Student: The target is a RusA family crossover junction endodeoxyribonuclease from Actinomycetes: MTTFFVPGRPTAQGSKRHVGGGRMIEASIYLKPWRKTIAEVATHHRARDAALFPDQALAVDLEFVVNRPKYAIGKLLPAIKRSTGDIDKLTRAVLDGLTGICYRDDSQVTALTARKRLAAPGEETGVWITYRRDNTHLEQDTPCVTPPSAATASPPPSPTTTPVP

The starting antibody Fv, numbered sequentially along each chain, is: VH: EVQLQQSGAELARPGASVKLSCKASGYNFSVEYMQWVKQRPGQGLEWIGAIFAVNDWIRYIQNFKGKATLTADKSSSTAYMQLSSLASEDSAVYYCARELQTDRRKIVDYWGQGTSVTVSS VL: DIVMTQSPASLSMAIGEKVTIRCITSTDISDILNWYQQKPGEPPKLLISEASKLQPGVPSRFSSSGYGTDFVFTIENMLSEDVADYYCLQTHSGLLTFGGGTKLEIK

Backbone model:
Amino acid sequence: MTTFFVPGRPTAQGSKRHVGGGRMIEASIYLKPWRKTIAEVATHHRARDAALFPDQALAVDLEFVVNRPKYAIGKLLPAIKRSTGDIDKLTRAVLDGLTGICYRDDSQVTALTARKRLAAPGEETGVWITYRRDNTHLEQDTPCVTPPSAATASPPPSPTTTPVP
Amino acid sequence: EVQLQQSGAELARPGASVKLSCKASGYNFSVEYMQWVKQRPGQGLEWIGAIFAVNDWIRYIQNFKGKATLTADKSSSTAYMQLSSLASEDSAVYYCARELQTDRRKIVDYWGQGTSVTVSS
Amino acid sequence: DIVMTQSPASLSMAIGEKVTIRCITSTDISDILNWYQQKPGEPPKLLISEASKLQPGVPSRFSSSGYGTDFVFTIENMLSEDVADYYCLQTHSGLLTFGGGTKLEIK
Repeated sequence: MTTFFVPGRPTAQGSKRHVGGGRMIEASIYLKPWRKTIAEVATHHRARDAALFPDQALAVDLEFVVNRPKYAIGKLLPAIKRSTGDIDKLTRAVLDGLTGICYRDDSQVTALTARKRLAAPGEETGVWITYRRDNTHLEQDTPCVTPPSAATASPPPSPTTTPVP
Repeated sequence: EVQLQQSGAELARPGASVKLSCKASGYNFSVEYMQWVKQRPGQGLEWIGAIFAVNDWIRYIQNFKGKATLTADKSSSTAYMQLSSLASEDSAVYYCARELQTDRRKIVDYWGQGTSVTVSS
Repeated sequence: DIVMTQSPASLSMAIGEKVTIRCITSTDISDILNWYQQKPGEPPKLLISEASKLQPGVPSRFSSSGYGTDFVFTIENMLSEDVADYYCLQTHSGLLTFGGGTKLEIK
């Protein structure tokens, strides 16, 4: 199990931003530096793991710490303003940043949790990343049962004669 | 082995600026925080700020905003702190220190030898 | 800012006596607290991390415990080489805070 922090401004992947005057720009202006930061930090921390297996199922937990605006100081508020980003798009950026470093392909991620919150006073913004083996598949006691009649399992459709009003 | 080698003593006049350096070796400089700490003669330790070199992510304590400017050069593994508008209260020893971030533990484990700054008229 | 209240500010002890230094924080910092020793003309040296984890090469007469807001640092059987200033440091927030320090002297 490896846990590390990537400081910075969490940035959504695949979002476009309106910049006034009817113009749109790719959020990718900020995304590439963010993903680079994720990759460099992850590369450093991956070197401390005992093993990384290319076919291993992995569980990933993410905790996004986003900027606390001045109006929220001293208040218990959730991170729900549009400027804090959509959690699925924030997550996509992180998973892409970890690909080829913590795992070969994000299809190996079989369990995923993500939380988004405002930074506490003095707390750094960024993302806490935890990844570990996901051995849930080894905890099943019930084998998959294929009925012997699978080749004959086509219950006849009930013929339905619709009365005409 | 981890080492932090700081630049030599500075003698400056009031109103001037000095730039202190801290050269890191033995670890990946860009992915750990570099902390800066002030200690006036006979006084305790006072945190100034920190820099994360990968993305120039910088934090300062309020008292040092505008006084201290932190930068880093990843290619030379060197952190810098510039002190501006020097006054007598800026006379102190300044330390750099590495903060290791593992499992949310945030351990400040290695310190430079310190750089003495003396401000005299 | 997390306020760190370290006590006592100074302490005179005889060789062989037990030294106790306390650090109280204004906010719950879990176990994210470090203890440092500083001798004259030297930088601080990390003795204990994570409130209780003794660093390699540090004698076992040094120890610490605590969680949340109340932390205690102890030297069993003080020796003359333990004369130094001691500091706690919280690294729980991105704005680090030192305790005010404790000057330890031989009686």

Tutor: Every structure here, and every gain or loss in binding, is a computed estimate rather than a measurement.

Student: Would H:N28->K, H:F52->I and H:R104->F together strengthen the predicted grip on the target?

Tutor: No, they weaken it greatly. In the starting design, H:N28 in CDR-H1 grazes H44 (residues without a prefix are the target's). H:F52 in CDR-H2 rests against P7 and V41, while H:R104 in CDR-H3 forms a salt bridge with E63 and lies against W128. The variant has no reliable pose. Losing the ring at H:52 or the charge at H:104 could matter, but the mutations can't be judged separately.

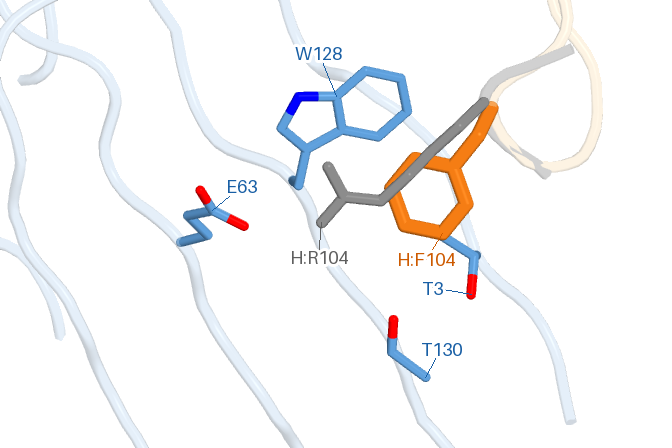
H:R104->F is shown near T3, E63, W128 and T130, with the old side chain gray, the new one orange and target residues blue. Here and below, any dashes link polar atoms that lie close in one sampled model; only those that persist from model to model count as bonds in the text.

Student: Does the design with H:V54->A and H:Q101->Y retain less predicted affinity than the template, our best so far?

Tutor: No, it holds more, and becomes the template. H:Q101 in CDR-H3 only brushed F5 and H45, whereas tyrosine packs against F5, on a target strand. In CDR-H2, alanine at H:54 gives up most of valine's contact with T37 and E40. The new aromatic pairing is a plausible source of the gain, though neither mutation appears alone.

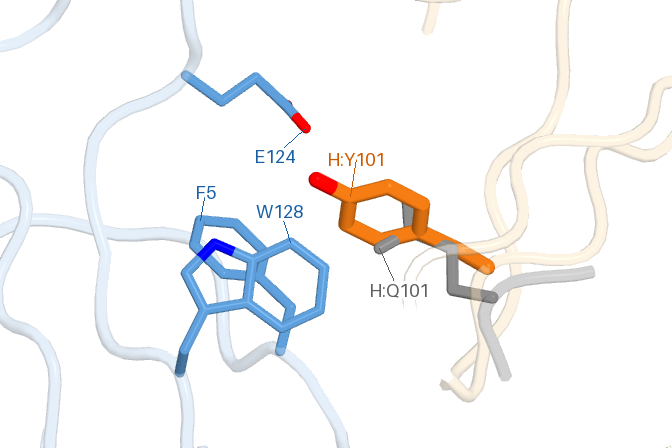
H:Q101->Y is shown with F5, E124 and W128.

Student: True or false: H:R59->H with L:L95->T would outperform the template in predicted binding.

Tutor: False, it would underperform. H:R59 in CDR-H2 makes a salt bridge with E124, in a target loop. Histidine, shorter and mostly neutral, offers a hydrogen bond instead. In CDR-L3, threonine loses leucine's light touch on G122. The pose shifts, adding CDR-H3 contacts but costing others, including H:Y33 packing on E124. I suspect the lost charge pair contributes.

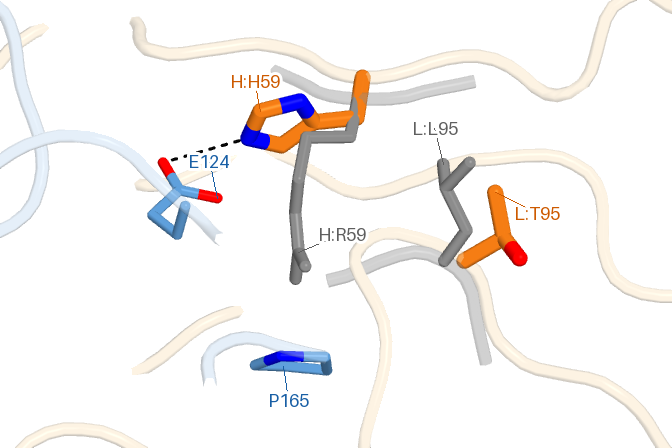
H:R59->H and L:L95->T are shown with E124 and P165.

Student: I need a binder at least as good as the template. Is the design with H:Y33->D, H:R59->I and H:D103->T predicted to clear that bar?

Tutor: No, it falls far short, with no dependable pose. H:Y33 in CDR-H1 packed on P7 and E124 and hydrogen-bonded to the latter, while H:D103 in CDR-H3 paired backbones with T3. Putting aspartate near E124 while removing that glutamate's arginine partner probably trades attraction for repulsion, though each mutation's share is unknown.

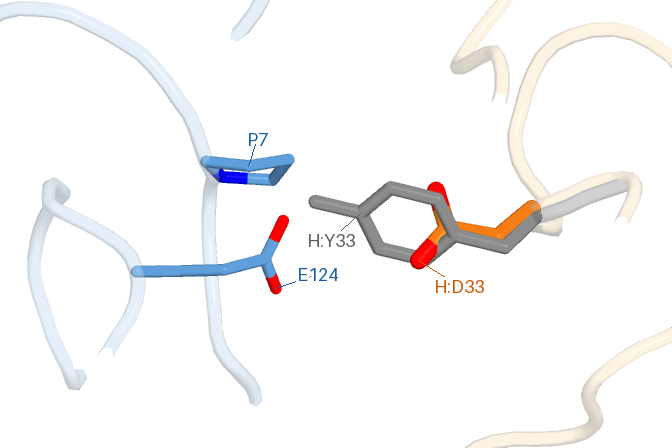
H:Y33->D is overlaid on the earlier design's pose, beside P7 and E124.

Student: Judge H:T102->W: does predicted binding drop?

Tutor: Yes, it drops. This CDR-H3 threonine only skimmed T3, H45 and R48. Tryptophan packs against R48, but the framework residue H:K74 loses its salt bridge with E40. The bulky ring may disturb the fit along the target helix more than its new contact repays.

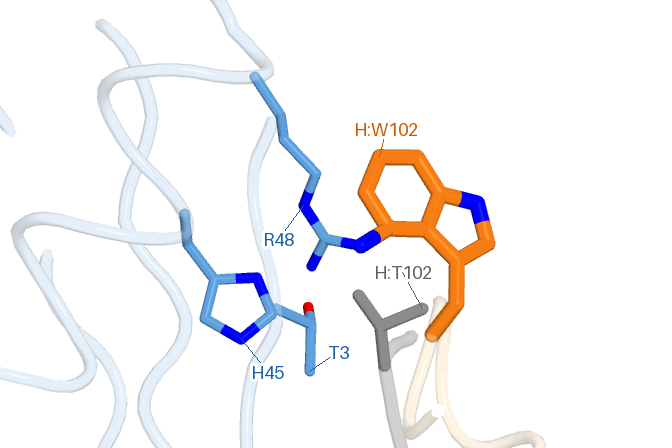
H:T102->W is shown with T3, H45 and R48.

Student: Would H:V31->I and H:Y33->L tighten the modelled hold on the target?

Tutor: No, they loosen it greatly, and no trustworthy pose emerges. In CDR-H1, H:V31 sat against E40, V41 and H44 on the helix, and H:Y33 spanned P7 and E124. Isoleucine adds bulk, while leucine lacks both the flat ring and the hydroxyl. Either could spoil the fit.

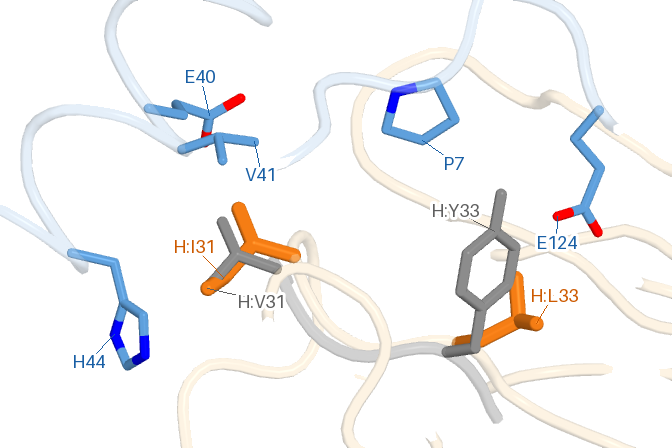
H:V31->I and H:Y33->L are shown with P7, E40, V41, H44 and E124.

Student: Does H:V31->L alone leave less predicted affinity than the template has?

Tutor: Yes, far less. Leucine touches the same helix residues as valine. H:E32 gains a salt bridge with R48, while H:K74 loses its own with E40. That exchange doesn't explain so large a fall. My inference is that the spot suits valine's compact shape, which also fits the isoleucine design.

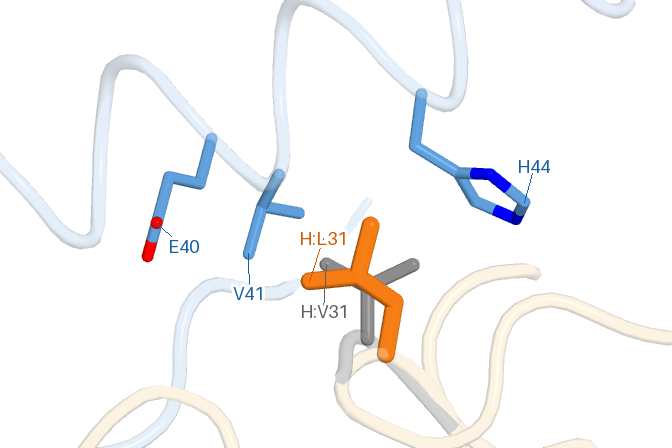
H:V31->L is shown against E40, V41 and H44.

Student: True or false: L:G94->A would beat the template in computed binding.

Tutor: True, it would, and it is carried forward. This CDR-L3 position keeps its backbone hydrogen bond with G122, and the added methyl packs on E124. H:T102 now pairs backbones with F5 and rests on V41, and H:W57 gains packing on E124. H:W57 leaves P7 and H:R104 loses its bridge to E63, so that bridge seems dispensable. The methyl may help by filling a small gap and steadying the loop.

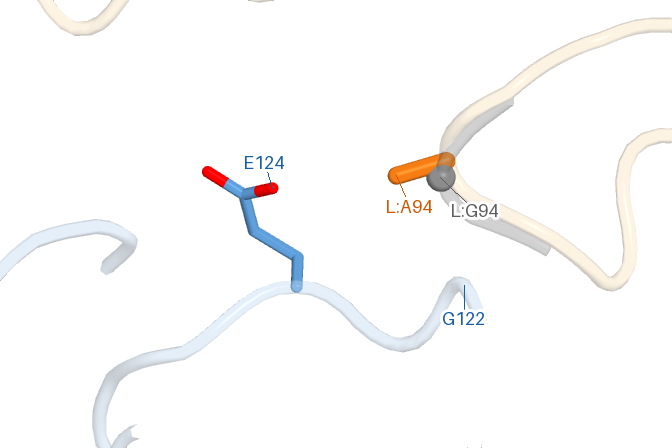
L:G94->A is shown with G122 and E124.

Student: Is the design with H:Y33->F, L:D31->G and L:I32->G expected to be at least as good as the template?

Tutor: Yes, it surpasses it and takes over as template. Phenylalanine gives up tyrosine's hydrogen bond to E124 but packs on both P7 and E124, suggesting that the ring matters more than the hydroxyl. The CDR-L1 positions have no lasting target contact before or after, though they could act indirectly. H:W57 also loses its packing on E124, and the contacts don't reveal which mutation brings the gain.

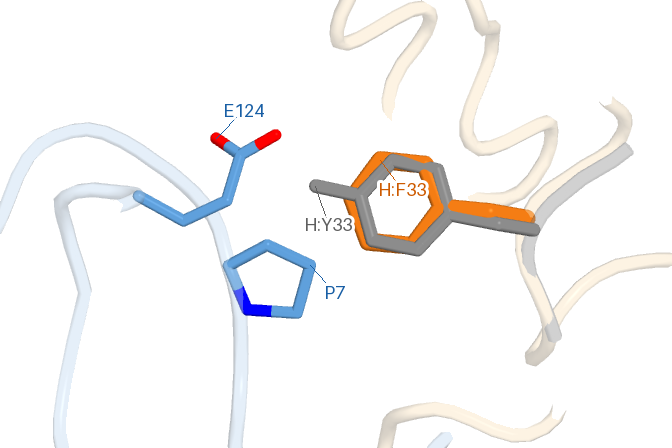
H:Y33->F is shown with P7 and E124.

Student: Judge L:H92->V with L:L95->H: does modelled binding fall?

Tutor: Yes, it falls. Little changes at these CDR-L3 positions: L:92 stays off the target, and L:95 still just grazes G122. But the pose moves. Despite gains elsewhere, H:Y101 leaves E124, and H:T102 loses its backbone bond with F5 and its contact with V41. These residues may help position the binder without gripping the target themselves.

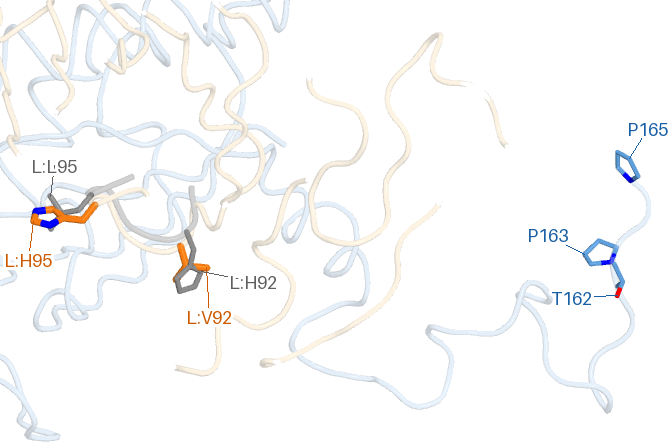
L:H92->V and L:L95->H are shown with T162, P163 and P165.

Student: Would H:W57->R and L:H92->R strengthen predicted binding?

Tutor: No, they weaken it sharply. H:W57 in CDR-H2 lay against G8 and R9 and hydrogen-bonded to E124. Arginine packs on P7, G8 and E124, salt-bridges E124 and hydrogen-bonds to T125, while L:R92 newly brushes A120 and E123. However, H:R59 and H:Y101 lose their packing on E124, and H:T102 its bond with F5. The new arginine may compete with established partners of E124, although the light-chain mutation could share the blame.

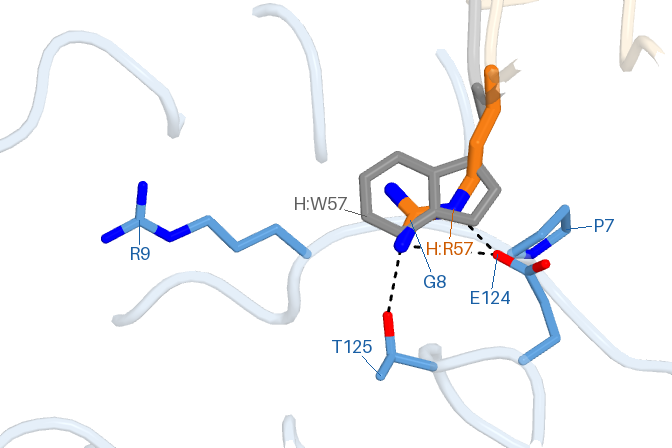
H:W57->R is shown with P7, G8, R9, E124 and T125.

Student: Does the design with H:R59->K, H:T102->D and L:S93->N keep less computed affinity than the template?

Tutor: Yes, much less, and the pose shifts. Lysine keeps the charge but loses the E124 salt bridge, merely skimming G122 and E123. Aspartate at H:102 loses threonine's hold on F5, V41 and H45, perhaps because a charge sits poorly beside hydrophobic side chains. In CDR-L3, asparagine improves on serine's faint touch of G122 and hydrogen-bonds to the P121 backbone, apparently too little to compensate.

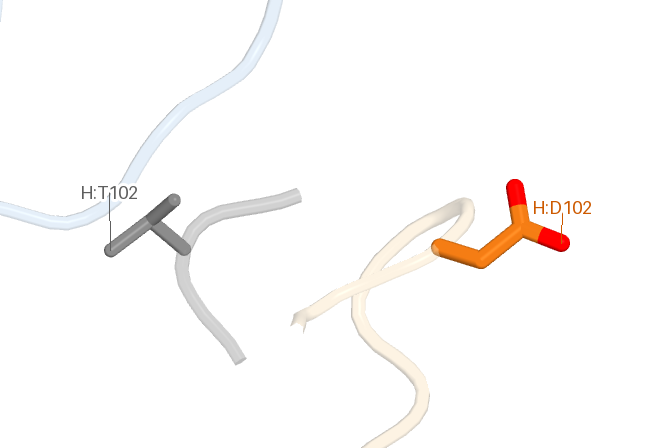
H:T102->D is shown with the old binder overlaid on the new pose and no target residue near enough to draw.

Student: True or false: H:F33->R with H:Y101->R would outdo the template in predicted binding.

Tutor: False, it would do far worse, with no credible pose. H:F33 packed on P7 and E124, and H:Y101 on F5 and E124. Arginines might seem natural beside a glutamate, but the rings also cover nonpolar surface, which flexible, charged side chains probably do poorly.

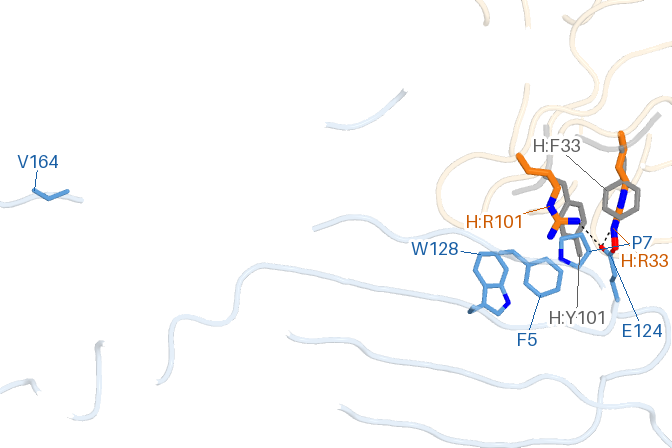
H:Y101->R and H:F33->R are shown with F5, P7, E124, W128 and V164.

Student: Is H:W57->T predicted to at least match the template?

Tutor: No, it falls far short. Threonine loses tryptophan's packing on G8 and R9 and its hydrogen bond, only just reaching E124. The pose shifts, and despite some new contacts, H:Y101 leaves E124 and H:T102 leaves F5 and V41. This mutation stands alone, so it points to the broad indole as a support for the wider interface, consistent with the arginine result.

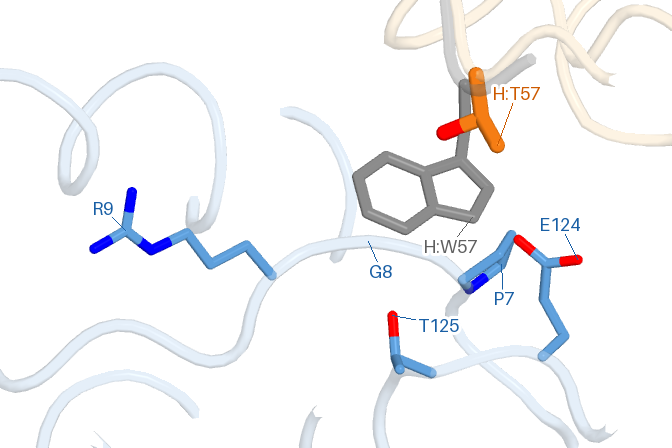
H:W57->T is shown with P7, G8, R9, E124 and T125.

Student: Which design is best overall?

Tutor: The one carrying H:Y33->F, H:V54->A, H:Q101->Y, L:D31->G, L:I32->G and L:G94->A. It has a confidently modelled interface and is predicted to bind far better than the start: VH: EVQLQQSGAELARPGASVKLSCKASGYNFSVEFMQWVKQRPGQGLEWIGAIFAANDWIRYIQNFKGKATLTADKSSSTAYMQLSSLASEDSAVYYCARELYTDRRKIVDYWGQGTSVTVSS VL: DIVMTQSPASLSMAIGEKVTIRCITSTDISGGLNWYQQKPGEPPKLLISEASKLQPGVPSRFSSSGYGTDFVFTIENMLSEDVADYYCLQTHSALLTFGGGTKLEIK

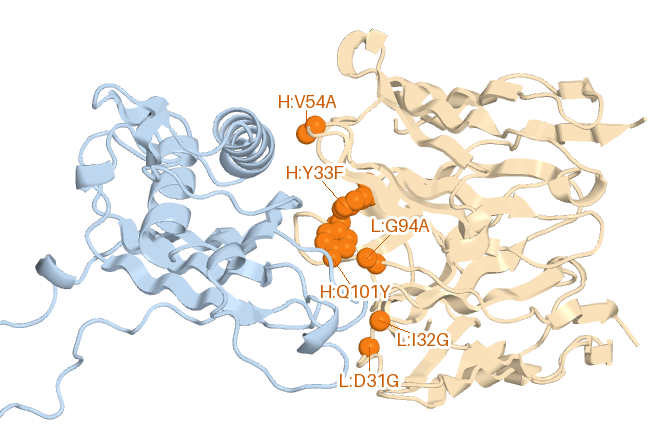
The final complex is shown with the target pale blue, the binder pale orange and side chains that differ from the start as orange spheres.

Student: So what does this target want from a binder?

Tutor: The predictions favor aromatic cover over the stretch from F5 to R9: tyrosine at H:101, phenylalanine at H:33 and H:52, and tryptophan at H:57. Around E124, they favor arginine at H:59 for the salt bridge and alanine at L:94, whose backbone bonds to G122. Near the helix, compact side chains fare best: valine at H:31, and threonine at H:102, which also pairs backbones with F5. H:N55 bonding to the P7 backbone, H:K74 bridging to E40 and H:R104 lying on T3 and W128 complete the site.

They argue against extra bulk at H:31 or H:102 and against shrinking H:57. With less certainty, since those mutations came in groups, they also disfavor swapping the rings for charges, replacing H:R59, or altering L:H92 and L:L95.